# Changing an antibody Fv against the FtsQ POTRA domain

The target is the POTRA domain of cell division protein FtsQ from Alcanivorax borkumensis: YPIRKVGVDGVTDVRRQQQIETALAALVREENYFSVPLEEIYQQSQGLSWVEEVSVRRQWPDTVVLTVEER

The starting antibody Fv is: VH: EVQLQQPGPVLVKPGPSVKISCKASGFTFTDHHMHWVKQSHGKSLEWIGLVIPKTGNTYYNQQFKGKATLTVDTSSSTAYMDLNSLTSEDSAVYYCTRDDHDDGAFDVWGTGTTVTVSS VL: QIVLTQSPALMAASPGEKVTITCSVSSSNVDIDIHWYQQKSETSPKPWIYGTSNLVSGVPVRFSGSGSGTSYSLTISSMEAEDAATYYCQQNNFIPFTFGGGTKLEIK

Predicted complex (target, then binder):
Amino acid sequence: YPIRKVGVDGVTDVRRQQQIETALAALVREENYFSVPLEEIYQQSQGLSWVEEVSVRRQWPDTVVLTVEER
Amino acid sequence: EVQLQQPGPVLVKPGPSVKISCKASGFTFTDHHMHWVKQSHGKSLEWIGLVIPKTGNTYYNQQFKGKATLTVDTSSSTAYMDLNSLTSEDSAVYYCTRDDHDDGAFDVWGTGTTVTVSS
Amino acid sequence: QIVLTQSPALMAASPGEKVTITCSVSSSNVDIDIHWYQQKSETSPKPWIYGTSNLVSGVPVRFSGSGSGTSYSLTISSMEAEDAATYYCQQNNFIPFTFGGGTKLEIK
Repeated sequence: YPIRKVGVDGVTDVRRQQQIETALAALVREENYFSVPLEEIYQQSQGLSWVEEVSVRRQWPDTVVLTVEER
Repeated sequence: EVQLQQPGPVLVKPGPSVKISCKASGFTFTDHHMHWVKQSHGKSLEWIGLVIPKTGNTYYNQQFKGKATLTVDTSSSTAYMDLNSLTSEDSAVYYCTRDDHDDGAFDVWGTGTTVTVSS
Repeated sequence: QIVLTQSPALMAASPGEKVTITCSVSSSNVDIDIHWYQQKSETSPKPWIYGTSNLVSGVPVRFSGSGSGTSYSLTISSMEAEDAATYYCQQNNFIPFTFGGGTKLEIK
């Protein structure tokens, strides 16, 4: 069950959306539903200056979803 | 008007710890992440980590995990960095800085604190 | 981690010369912005250029920033004596956030 999809919700700026998606793609590359590093994904996202709050979840069988609250 | 004030130079012996303050004024402290940066003589700037004042959550450069502890006191708008187990390699100038919430650039820098660790 | 390599480490320029300082990024698979800081002797770094190409308010228009992918630059169209300083590039898209090694720019 390799990760095939990354979803990012709550980001209104196209450039910010692309930057997060690129970062997540790098973190999930060669990962599967059970091996995806949720804590690292959370840390990389929550540490960004424009992020107020973030949540990360897996969606069976092949998806990671990041929900972002912008500042 | 917008300022991050740090203490002046400190001279310390190897072994114990030092705690450096960073007093913010002129802005809403909880609107920005607070970062710490080390500048060694003859070396570039090294990012130590960040603290989120609203939550107290911290994220560290792996090189400084176990060396530095970052905290905040929101009631006094002050960030702190505690450096433990001091050695001569910890001798450096330490800056606190805030990020801009849009672009993430470090737009306000503290006055810097020179730490000298000598036997 | 993302390594930023600045070149040259040290240079000198005469008044009126064009100056270009480069910042190379270790990975082409990432989408980042590069920030630049100016630091003069015994002072804190000052924000100078943010988001690759935007001048911080008060920075002279002779400065510019550009780049994409793995290659970014800070350019001074005509060197002035007050531009002598050390310039650092920085990325803050990926933890750990990283700085370039610095370029010390001197006036001839």

The site spans two helical stretches (R15–L27 and Y42–G47), the L48–W50 loop, strand residues E52 and E53, and R71. Antibody residues are marked heavy or light and numbered sequentially along each chain; unmarked residues are the target's. Every structure, and every gain, loss or neutral effect, is a computational estimate, not a measurement.

## Heavy D99F and light F97Y

How does this pair compare with the start?

Prediction: Binding is greatly reduced. Heavy D99 rests against S49 and light F97 grazes G47. Larger side chains may crowd this region, but the mutant cannot be placed reliably.

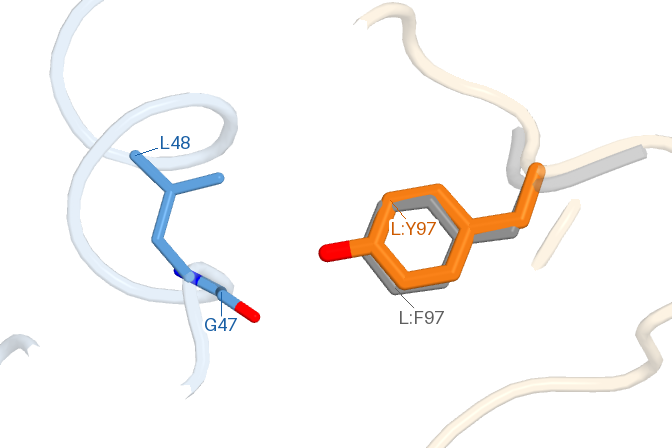
Light F97Y near G47 and L48, overlaid on the earlier pose, with the old side chain gray, the new orange and target residues blue. Only one of the repeated predictions is pictured each time, with dashes for its possible hydrogen bonds; the description keeps to bonds found in a majority of the models.

## Heavy L50E and heavy G104L

What follows from these substitutions?

Prediction: The complex is strongly destabilized, leaving its geometry uncertain. Heavy L50 lies against G47, and the heavy G104 backbone hydrogen-bonds to S49. Burying a charge or filling glycine's space could each be costly.

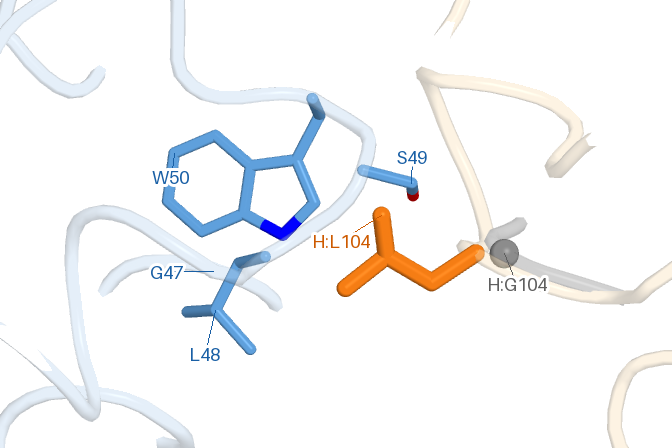
Heavy G104L beside G47–W50, overlaid on the earlier pose.

## Heavy D102K and light I95S

How does this mutant fare?

Prediction: Binding is sharply reduced, with no dependable structure. Lysine cannot reproduce the salt bridge from heavy D102 to R16, and serine offers Q44 less surface than light I95. Either may contribute.

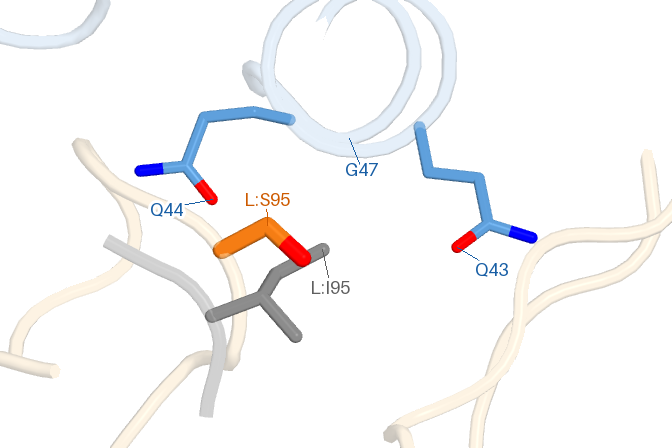
Light I95S with Q43, Q44 and G47.

## Heavy T30I and light F94P

What do these changes do?

Prediction: They destabilize the complex severely, and its arrangement is unresolved. Heavy T30 has no lasting target contact, while light F94 leans on A23. Proline removes that ring and constrains the backbone, a plausible but untested cause.

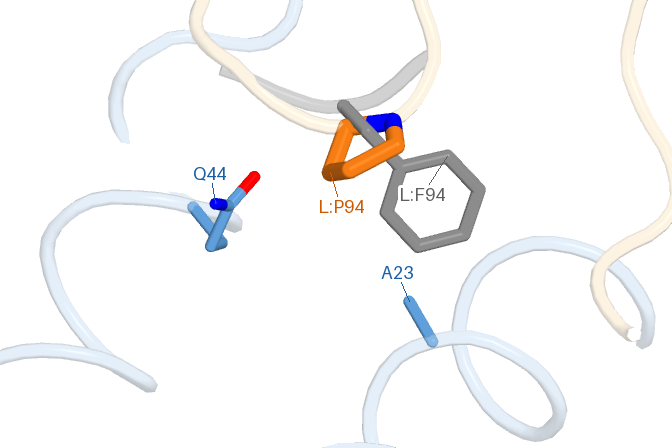
Light F94P near A23 and Q44, overlaid on the earlier pose.

## Heavy D102E and light I95Q

What happens with glutamate and glutamine here?

Prediction: Binding is greatly improved. Heavy E102 keeps the R16 salt bridge, though not the backbone hydrogen bond. Light Q95 retains isoleucine's Q44 contacts, and its amide adds hydrogen bonds to Q43's side chain and backbone. Light F94 gains A26 and L27, while light N93 loses its Q19 bond. Both changes enter the best design so far.

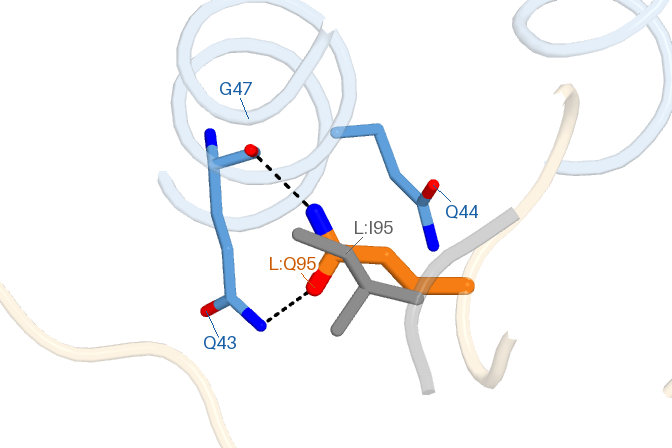
Light I95Q with Q43, Q44 and G47.

## Heavy T55R

What is the effect of arginine here?

Prediction: It stabilizes the complex and is kept. Threonine makes no lasting target contact, whereas arginine forms a salt bridge with E53, hydrogen-bonds to Y42 and lies along Q46. Its reach and positive charge appear to suit this acidic edge.

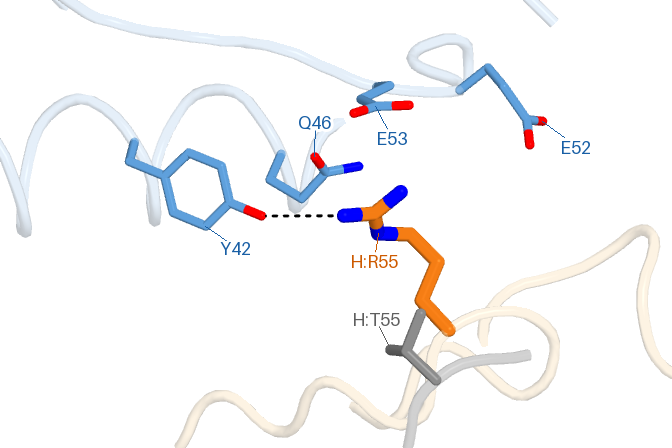
Heavy T55R with Y42, Q46, E52 and E53.

## Heavy Y59K

How does lysine compare with tyrosine?

Prediction: Binding is much reduced. The ring covers Q43, Q46 and G47, but lysine meets only Q46, and heavy R55 loses its Y42 bond. Despite new salt bridges elsewhere, this helix seems to favor a broad, flat partner.

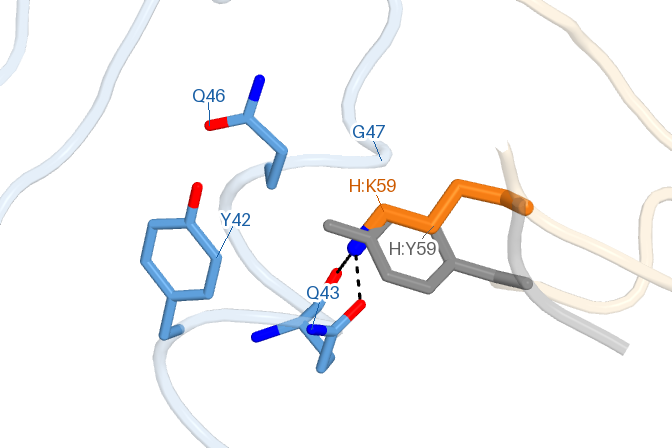
Heavy Y59K with Y42, Q43, Q46 and G47.

## Light V30T

What does a hydroxyl do here?

Prediction: Binding is essentially unchanged, so valine stays. The similarly sized threonine sits more snugly against T22 but adds no hydrogen bond to the target.

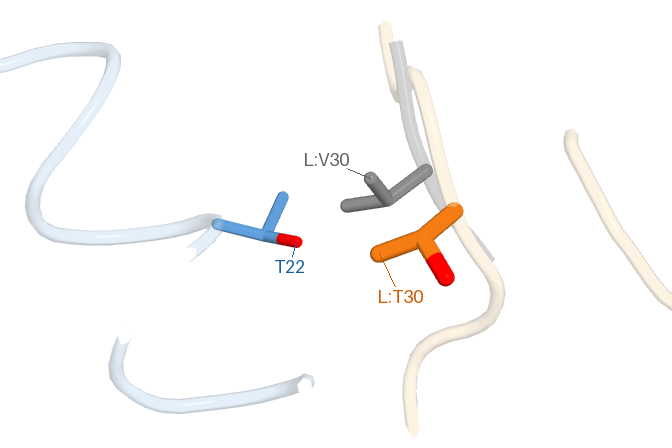
Light V30T beside T22.

## Heavy H33V and heavy R55K

What results from these smaller side chains?

Prediction: The complex is heavily destabilized, and no trustworthy structure emerges. Valine may fail to cover G47 as histidine does. Lysine keeps the charge but may miss arginine's contacts with Y42, Q46 and E53.

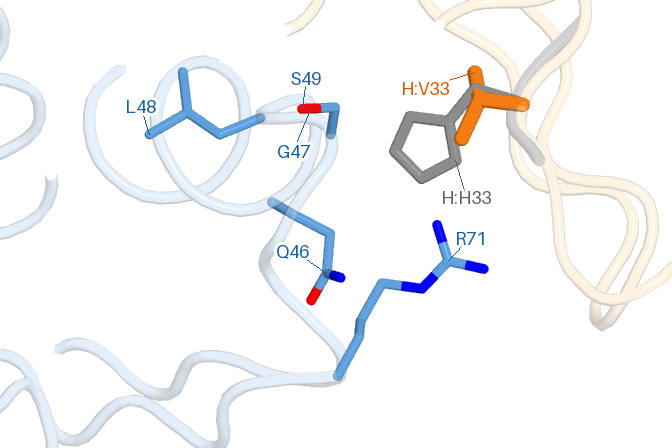
Heavy H33V near Q46–S49 and R71, overlaid on the earlier pose.

## Heavy K54E

What follows from reversing this charge?

Prediction: Binding is reduced. Lysine forms a salt bridge with E52, while glutamate holds no lasting target contact. The lost charge pairing is the likely cause.

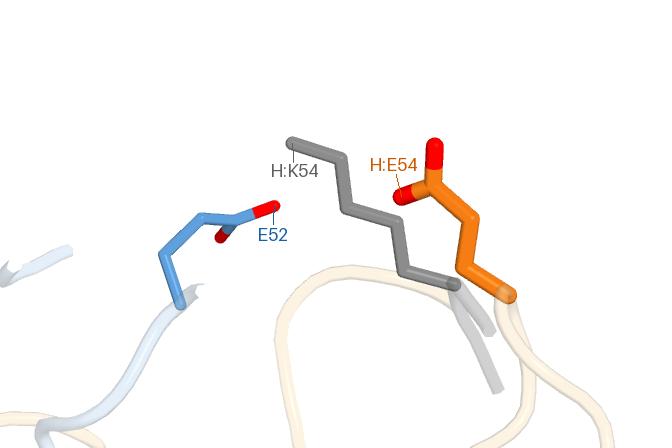
Heavy K54E beside E52.

## Heavy D103G and heavy G104S

How does shifting the glycine affect binding?

Prediction: Binding is markedly reduced. Heavy G103 gains a backbone hydrogen bond to S49, but heavy S104 loses one. The heavy H33 contact with G47 and heavy R55 bond to Y42 also disappear, suggesting that reshaping this loop shifts the wider interface.

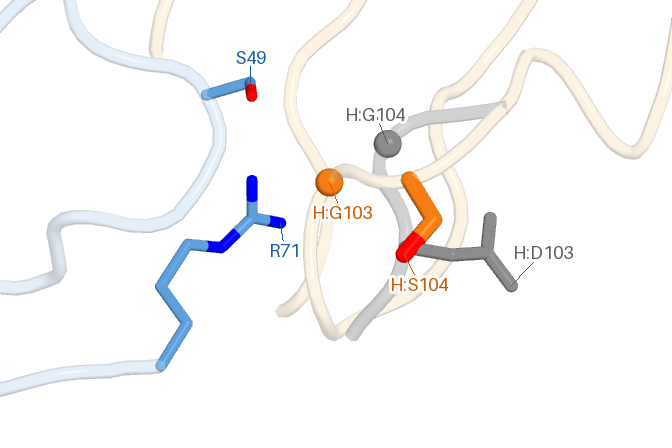
Heavy D103G and G104S near S49 and R71, with the old binder overlaid on the new pose.

## Heavy H33R and heavy E102K

What do two added positive charges do?

Prediction: They strongly destabilize the complex. Heavy R33 trades histidine's G47 contact for hydrogen bonds to the backbone of Q46, L48 and V51, but sits near positive R71. Heavy K102 loses the R16 salt bridge. Repulsion at either arginine may outweigh the new bonds.

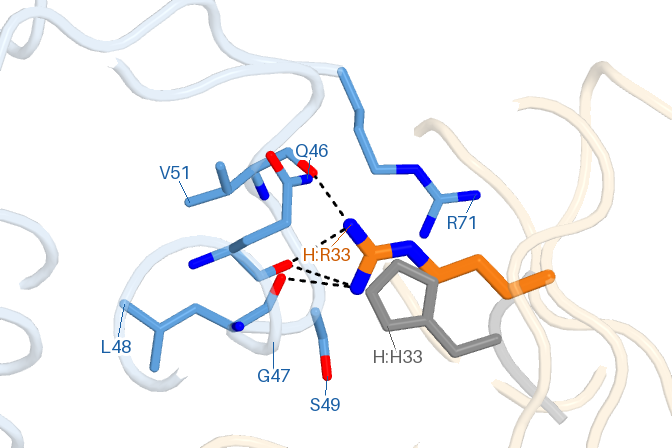
Heavy H33R with Q46–S49, V51 and R71.

## Light D31L and light D33E

What comes of changing both aspartates?

Prediction: Binding is improved, and both changes are kept. Light D31 by now only brushes R15; leucine instead nestles against Q18, Q19 and T22, with a backbone hydrogen bond to T22. Light E33 preserves the R15 salt bridge. Better helix coverage probably helps, though neither change is tested alone.

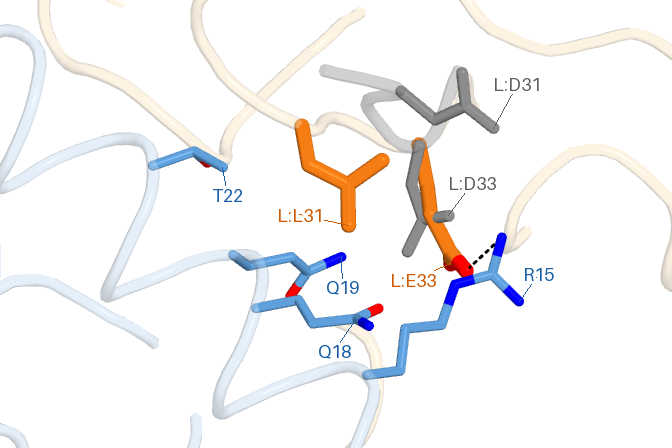
Light D31L and D33E with R15, Q18, Q19 and T22.

## Heavy N57S and light N92Y

How does this combination perform?

Prediction: It destabilizes the complex. Light Y92 goes beyond asparagine's faint L48 contact, resting on L48 and S49 and hydrogen-bonding to the G47 and S49 backbone. However, heavy S57 gives up weak contacts with Y42 and Q46, light L31 loses Q18, and heavy E102 loses a backbone bond to R16. The contacts alone do not settle the cause.

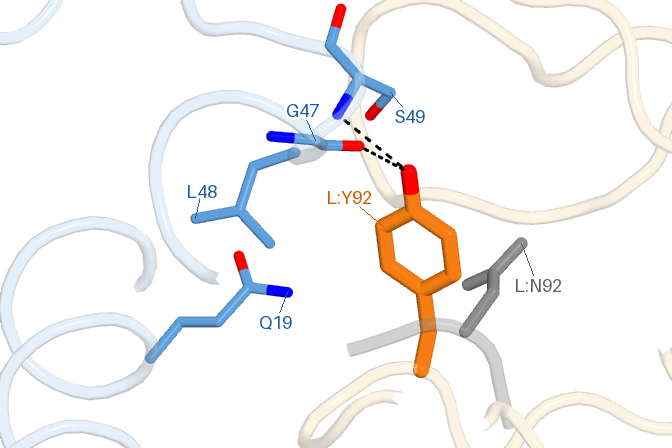
Light N92Y with Q19 and G47–S49.

## Heavy D99S and light Q95N

What happens when both side chains shorten?

Prediction: Binding is substantially reduced. Heavy S99 only skims S49, where aspartate sits firmly. Light N95 keeps the backbone bond to Q44 but loses both Q43 bonds, presumably for lack of reach. Either loss could matter.

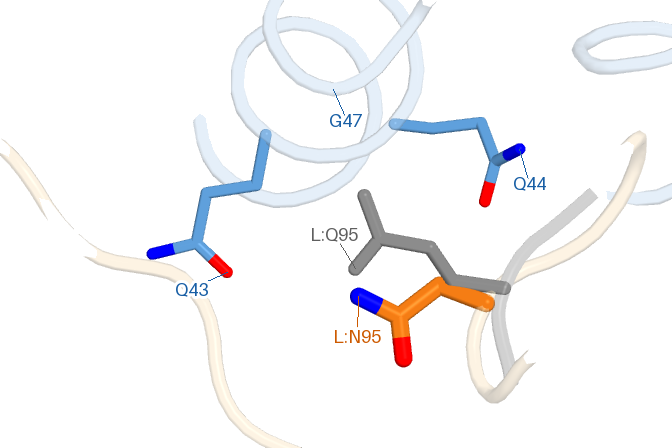
Light Q95N with Q43, Q44 and G47.

## Heavy Y59F

What does removing the hydroxyl do?

Prediction: Binding is about the same, and tyrosine stays. Phenylalanine still covers Q43, Q46 and G47, and also meets Y42. Together with the lysine mutant, this suggests that the ring is what counts.

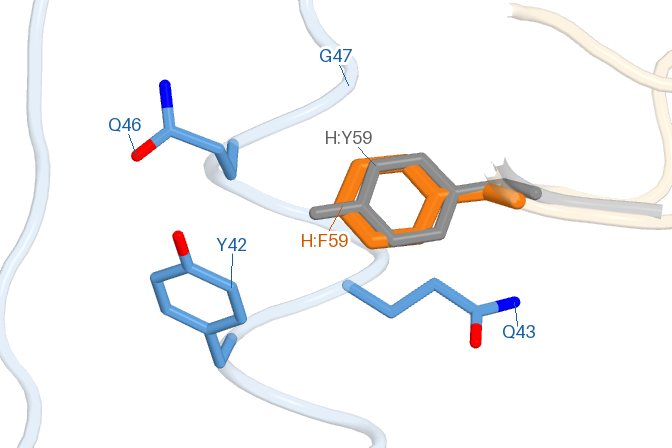
Heavy Y59F with Y42, Q43, Q46 and G47.

## Heavy D31N and heavy E102D

What is the effect of these conservative changes?

Prediction: Binding is effectively unchanged, and neither is kept. Heavy 31 bonds to R71 through its backbone with either side chain, and heavy D102 retains both links to R16. This hints that light I95Q supplied most of its pair's earlier gain.

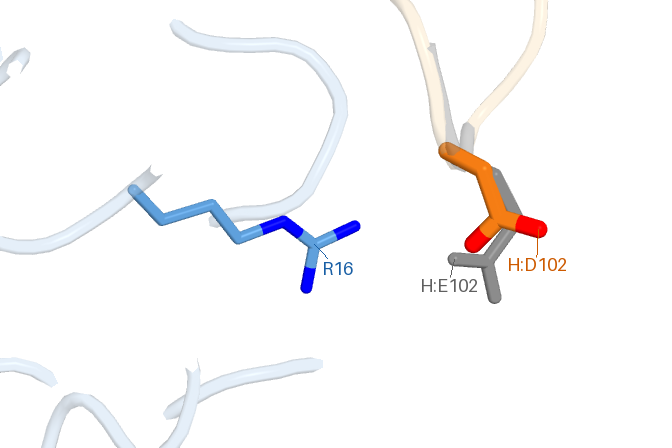
Heavy E102D beside R16.

## Heavy H101P and light L31D

How do proline and a restored aspartate fare?

Prediction: Binding is greatly reduced. Of histidine's glancing contacts with R16, S49, W50 and R71, proline keeps only the last, and it may distort the loop. Light D31 gains a backbone bond to Q19 but loses leucine's helix coverage. Their separate costs are unknown.

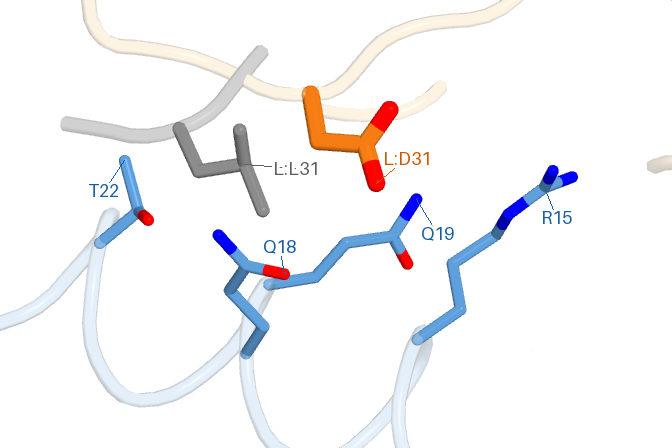
Light L31D with R15, Q18, Q19 and T22.

## The resulting design

The best design overall carries heavy T55R and D102E with light D31L, D33E and I95Q: VH: EVQLQQPGPVLVKPGPSVKISCKASGFTFTDHHMHWVKQSHGKSLEWIGLVIPKRGNTYYNQQFKGKATLTVDTSSSTAYMDLNSLTSEDSAVYYCTRDDHEDGAFDVWGTGTTVTVSS VL: QIVLTQSPALMAASPGEKVTITCSVSSSNVLIEIHWYQQKSETSPKPWIYGTSNLVSGVPVRFSGSGSGTSYSLTISSMEAEDAATYYCQQNNFQPFTFGGGTKLEIK

Its interface is confidently modelled, and predicted binding is greatly improved over the start.

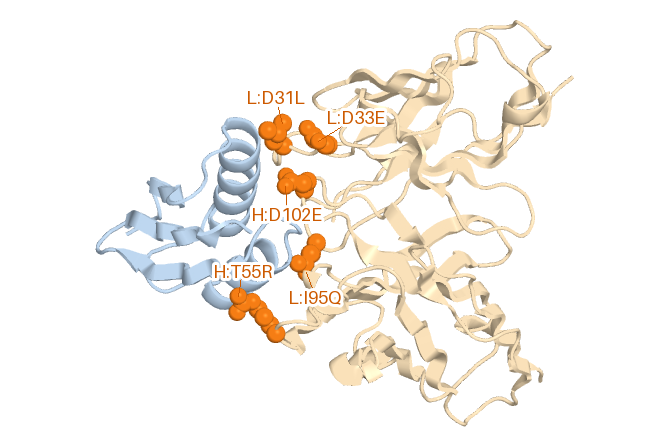
The final complex, target pale blue and binder pale orange, with changed side chains as orange spheres.

## What this target wants

The predictions favor complementary charges: glutamate or aspartate at heavy 102 for R16, an acid at light 33 for R15, lysine at heavy 54 for E52, and arginine at heavy 55 for E53.

Along the helices, they favor an aromatic ring at heavy 59 over Q43, Q46 and G47, glutamine at light 95 to hydrogen-bond with Q43, and leucine at light 31 against Q18, Q19 and T22.

Evidence from paired changes, which is less certain, supports keeping light F94 against A23 and L27, heavy H33 against G47, and heavy D99 and G104 beside S49. The predictions argue against placing like charges together, replacing the heavy 59 ring with lysine, shortening light 95, and putting proline at heavy 101 or light 94.